# Shaping a nanobody against a MarR family regulator

The target is a DNA-binding MarR family transcriptional regulator from Comamonadaceae.

Target sequence: MPTPPAPHAADAAGPERPACTYTTAHQLARLVRQHYDAELGAIGLRATQYRLLVEILAHGPVRPCDLAERMSLSPSTLTRNLKPLIAAGWVDLGPGLDGRTRSVCITAAGRSKCAEGRPRWSLAQAKVHRLIGSRQVGALHALVGQCLTSISAAAE

Starting nanobody: QVQLVESGGGLVQAGGSLRLSCAASRSTSIPFIMGWYRQAPGKQRELVADIASGGNPNYADSVKGRFTIARDNAKNTAYLQMNSLKPEDTAVYYCNADIDKFPPRELWGQGTQVTVSS

All structures and binding effects here are computed, so experiments might show something different.

## The CDR2 and CDR3 loops

The binder's Asn56 rests against the target's Pro61. What happens on swapping Asn56 to Arg?

Prediction: The rank barely moves, and the starting design remains the reference, the best design so far. Arginine meets the same proline and finds no partner for its charge.

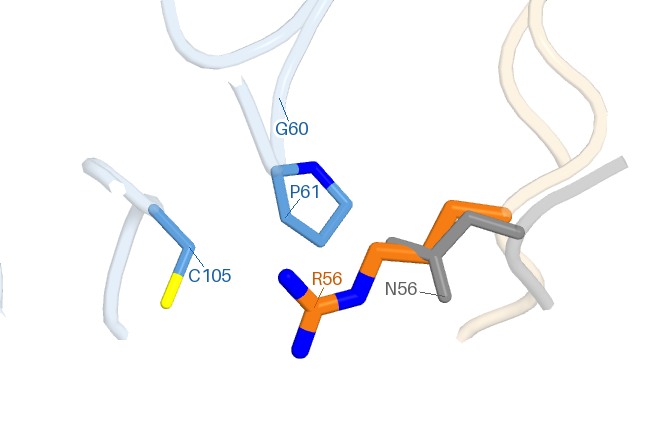
Asn56 to Arg, with the old side chain gray, the new one orange, and target Gly60, Pro61 and Cys105 blue. In every panel, a dashed line is a polar contact in that particular model; the text counts only contacts that most of the models share.

In CDR3, Pro103 lies against target Gln125. How does Pro103 to Val fare?

Prediction: This variant ranks higher and becomes the reference. Valine only grazes target Arg118 and Gln125, but binder Phe32 gains contact with target Leu57 and Arg118, and binder Ala52 with Leu57, while binder Ile33 and Pro104 lose contacts. Removing the rigid proline may let the interface resettle.

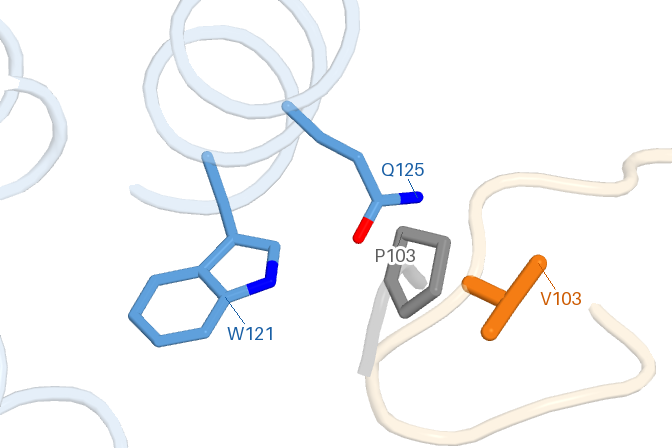
Pro103 to Val beside target Trp121 and Gln125.

Binder Gly54 hydrogen-bonds to target Ala58, backbone to backbone; Pro57 brushes target Arg111; and Phe102 sits among target Tyr50, Arg51, Val54 and Trp121. What if Gly54 to Asn, Pro57 to Ala and Phe102 to Tyr come together?

Prediction: The loss is large, with no reliable placement of the nanobody. Position 54 may need glycine's flexibility, though this variant cannot separate the swaps.

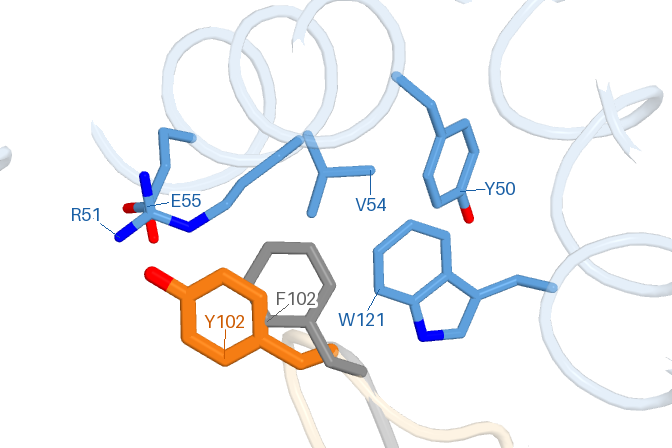
Phe102 to Tyr, overlaid on the earlier pose, near target Arg51, Val54 and Trp121.

Binder Lys101 lies along target Val54, Glu55 and Ala58, forming a salt bridge with Glu55 and a hydrogen bond to His59. What does Lys101 to Met do?

Prediction: The swap is predicted to stabilize the complex and is kept. Methionine gives up those polar bonds but retains the packing and a backbone hydrogen bond to target Arg118. Burying lysine's charge perhaps cost more than its bonds repaid.

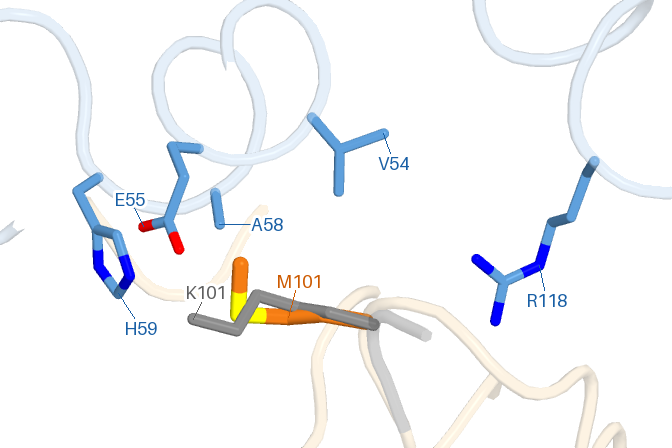
Lys101 to Met among target Val54, Glu55, Ala58 and His59.

Binder Phe102 now touches target Arg51, Val54 and Trp121. What about Phe102 to Tyr alone?

Prediction: The effect is about neutral, so the reference stands. Tyrosine preserves the packing and hydrogen-bonds to target Glu55, which may merely replace bonds to water.

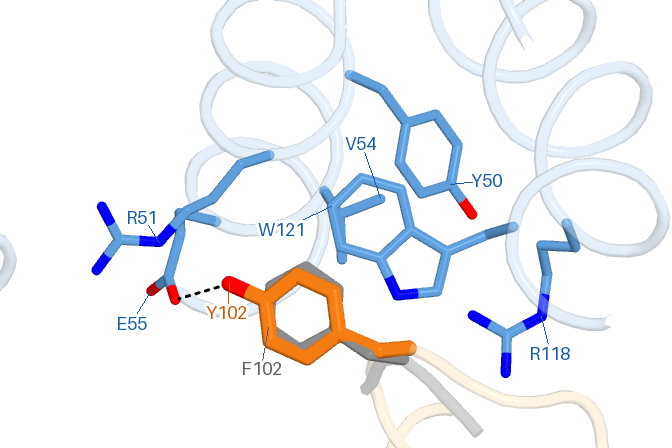
Phe102 to Tyr near target Arg51, Val54, Glu55 and Trp121.

Binder Asn56 now skims target Gly60, Pro61, Ile106 and Arg111, Pro57 has no lasting contact, and Phe102 sits as before. How do Asn56 to Phe, Pro57 to Ala and Phe102 to Tyr fare together?

Prediction: The combination is computed to be favorable, and all three swaps enter the reference. Phe56 spreads over target Leu57, Ile106, Thr107, Ala108 and Arg111, and Tyr102 bonds to target Glu55, while binder Asn58 leaves Arg111. Since tyrosine alone was neutral, the new ring at 56 is a plausible cause, but Ala57 could contribute.

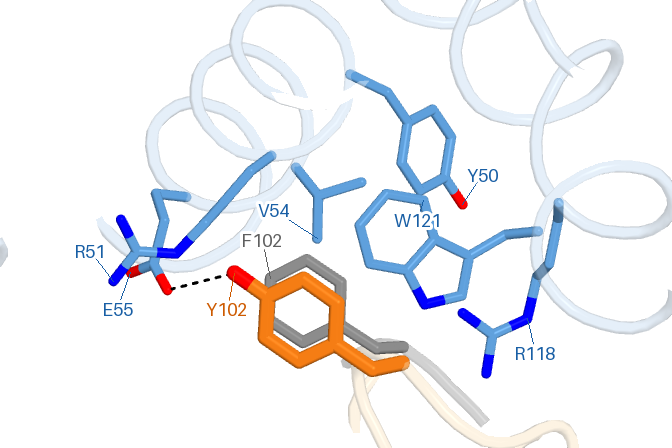
Phe102 to Tyr in the combined variant, near target Arg51, Glu55 and Trp121.

Binder Met101 fits against target Val54, Glu55 and Ala58. What follows from Met101 to Tyr?

Prediction: The variant ranks far lower. Tyrosine retains only Val54 and loses the backbone bond to target Arg118, while binder Phe32 and Phe56 shed contacts. A rigid ring probably cannot fit where methionine bends.

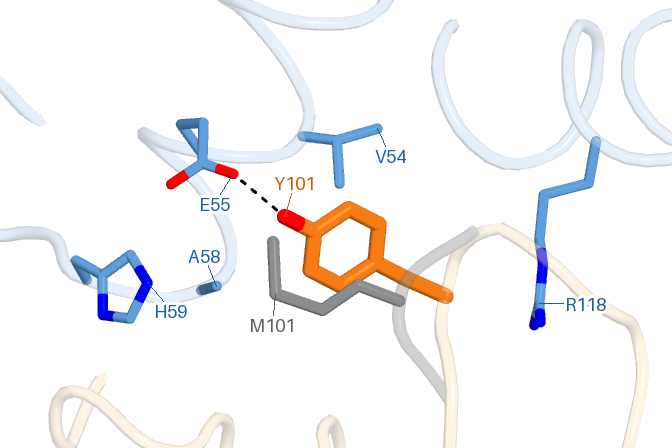
Met101 to Tyr beside target Val54, Glu55, Ala58 and Arg118.

## Around target Ala58, Arg111 and Arg118

Binder Ile33 grazes target Arg111, Ser53 hydrogen-bonds to the backbone of target Ala58, and Val103 brushes target Arg118 and Gln125. What comes of Ile33 to Leu, Ser53 to Leu and Val103 to Lys?

Prediction: The effect is strongly negative. Leu33 still grazes Arg111, Leu53 loses the hydrogen bond, and Lys103 finds no steady partner. The missing bond or a positive charge near Arg118 could be responsible.

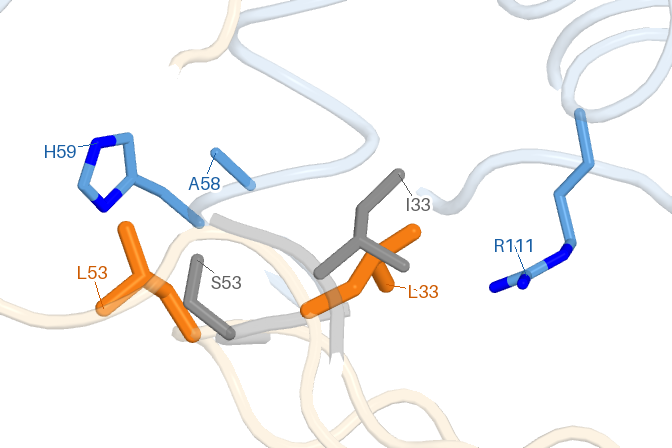
Ser53 to Leu and Ile33 to Leu with target Ala58, His59 and Arg111.

Alongside Ser53's hydrogen bond, binder Asp98 forms a salt bridge with target Arg118, and Tyr102 engages target Arg51, Val54, Glu55 and Trp121. What about Ser53 to Gly, Asp98 to Val and Tyr102 to Val?

Prediction: Together they are computed to be highly unfavorable, leaving the bound arrangement uncertain. Removing a hydroxyl, a charge and a ring likely takes away several supports at once.

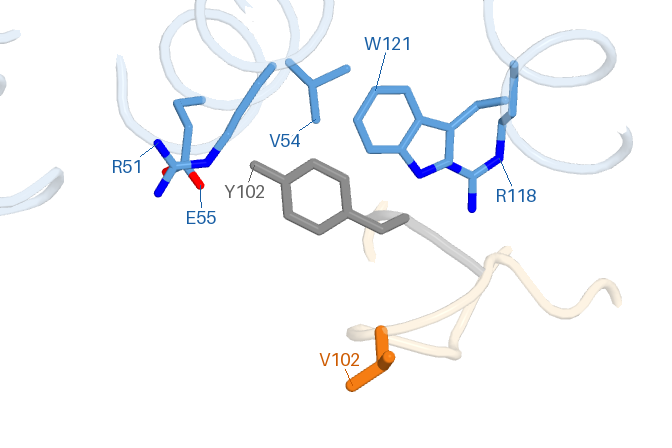
Tyr102 to Val, overlaid on the earlier pose, near target Arg51, Val54 and Trp121.

Binder Asp50 makes a salt bridge with target Arg111. How does Asp50 to Phe compare?

Prediction: It ranks far below the reference, and no dependable binding geometry emerges. Phenylalanine cannot balance arginine's charge and may crowd the site.

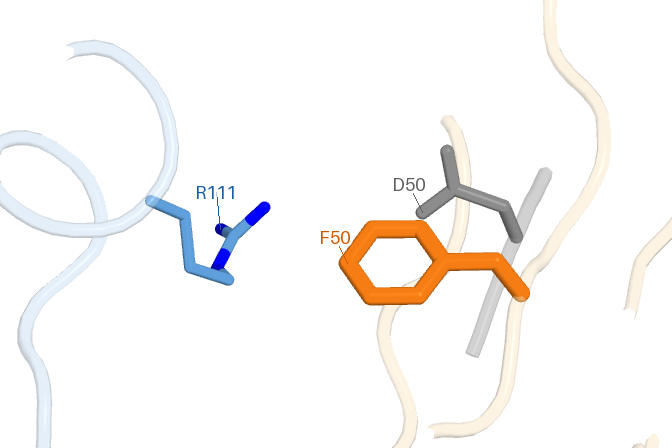
Asp50 to Phe beside target Arg111.

Binder Pro104 leans on target Arg118 and Ser122. What does Pro104 to Gly change?

Prediction: A large predicted loss follows. Glycine scarcely reaches Arg118, and binder Phe32 and Asp100 lose their contacts with it too. Proline's stiffness may organize this part of the loop.

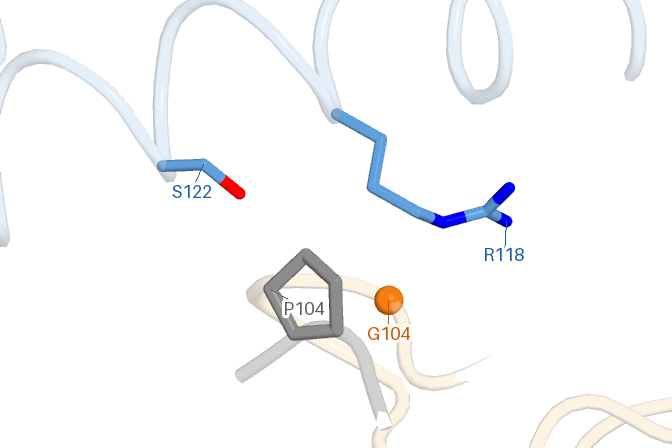
Pro104 to Gly near target Arg118 and Ser122.

## CDR1 and its neighbors along the target helices

Binder Phe32 spans target Val54, Leu57, Ala58 and Arg118, Ser53 bonds to target Ala58, and Val103 skims target Arg118 and Gln125. What results from Phe32 to Ile, Ser53 to Phe and Val103 to His?

Prediction: These swaps are predicted to destabilize the complex greatly. Ile32 reaches only Ala58. Phe53 meets target His59 and makes a backbone bond to Ala58, as His103 does to Arg118, but these apparently cannot offset the lost packing.

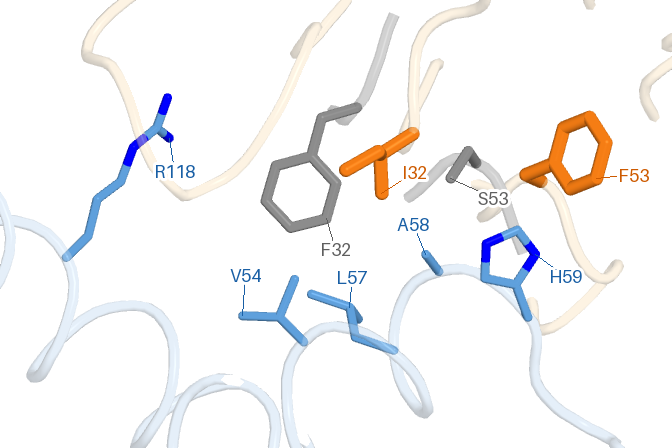
Phe32 to Ile and Ser53 to Phe near target Leu57, Ala58 and His59.

With binder Phe32 on that same patch, what about Phe32 to Tyr?

Prediction: It ranks about level, and phenylalanine stays. Tyrosine touches the same residues, suggesting that the ring does the work and the hydroxyl adds little.

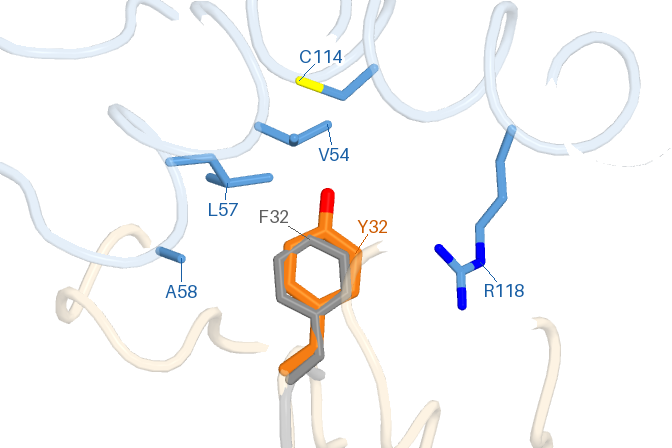
Phe32 to Tyr among target Val54, Leu57, Ala58 and Arg118.

Binder Ser53 bonds to the backbone of target Ala58. How does Ser53 to Asn fare?

Prediction: The swap is computed to be unfavorable. Asparagine touches Ala58 without the hydrogen bond, and binder Phe56 leaves target Ala108. Serine's shorter reach seems better matched to this gap.

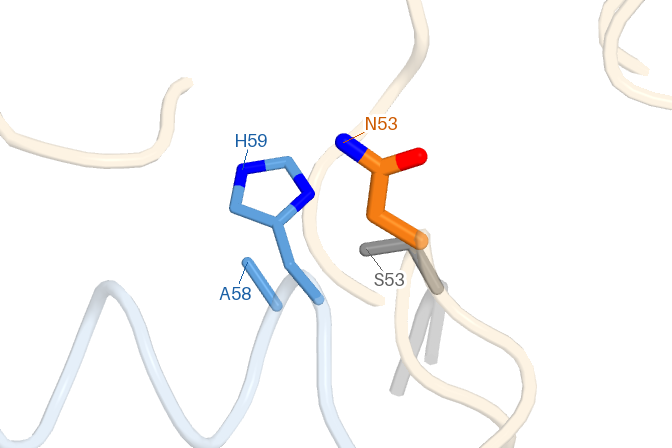
Ser53 to Asn beside target Ala58 and His59.

Binder Asp98 pairs its charge with target Arg118. What is the effect of Asp98 to Tyr?

Prediction: The variant falls far in rank. Tyrosine lies against Arg118, but the salt bridge disappears, as do that arginine's contacts with binder Phe32 and Asp100. Aspartate may hold it in position for these neighbors.

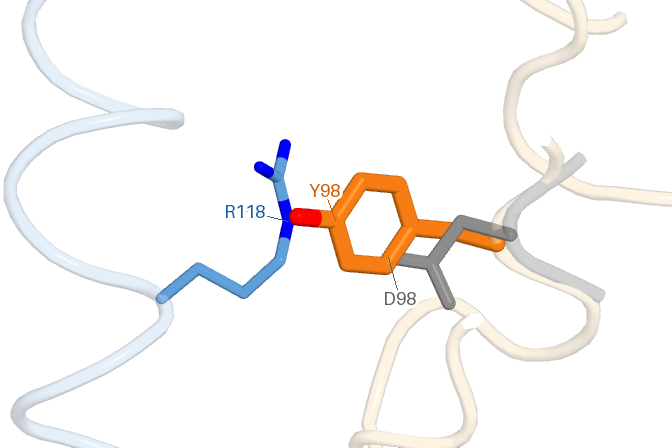
Asp98 to Tyr beside target Arg118.

Binder Gly54 shares a backbone hydrogen bond with target Ala58. What happens with Gly54 to Thr?

Prediction: The effect is sharply negative, and the nanobody cannot be placed with confidence. Like the earlier variant containing Asn54, this suggests a tight space or a backbone shape that favors glycine.

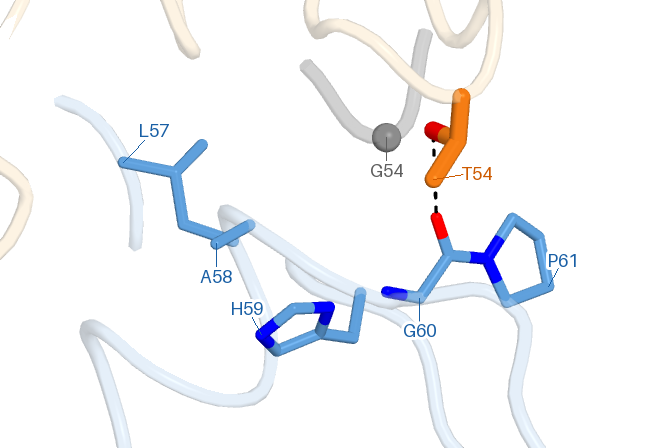
Gly54 to Thr near target Ala58, His59 and Gly60.

Binder Met101 still lines target Val54, Glu55 and Ala58. Where does Met101 to Phe rank?

Prediction: Far lower. The backbone bond to target Arg118 survives, but the ring shifts from Glu55 and Ala58 toward target Tyr50, Cys114 and Arg118, and binder Phe32 and Phe56 lose contacts. As with tyrosine, its bulk probably disturbs the surrounding fit.

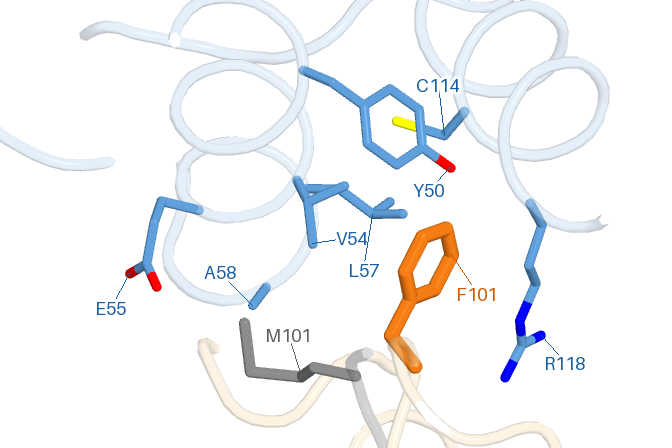
Met101 to Phe among target Tyr50, Val54, Cys114 and Arg118.

## The whole interface

The best design carries Asn56 to Phe, Pro57 to Ala, Lys101 to Met, Phe102 to Tyr and Pro103 to Val. It ranks far above the start, with a confidently modelled interface.

Final nanobody: QVQLVESGGGLVQAGGSLRLSCAASRSTSIPFIMGWYRQAPGKQRELVADIASGGFANYADSVKGRFTIARDNAKNTAYLQMNSLKPEDTAVYYCNADIDMYVPRELWGQGTQVTVSS

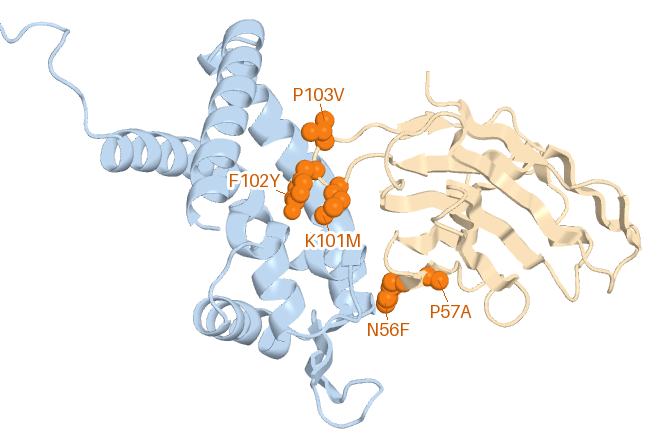
The final complex, with the target pale blue, the binder pale orange and the changed side chains as orange spheres.

The predictions favor a binder that meets the target's arginines with acids: Asp50 for Arg111 and Asp98 for Arg118. Across the surface around target Val54, Leu57 and Ala58, they favor an aromatic ring at binder position 32 and a flexible, uncharged methionine at 101. On either side sit Phe or Tyr at 102 and Phe56, whose benefit appears only as part of a combination.

Loop shape also seems to matter, with small Ser53 and Gly54 preferred against the target backbone, valine over proline at 103, and proline over glycine at 104. The predictions argue against rings at 101, larger side chains at 53 or 54, and trading either aspartate for an aromatic residue.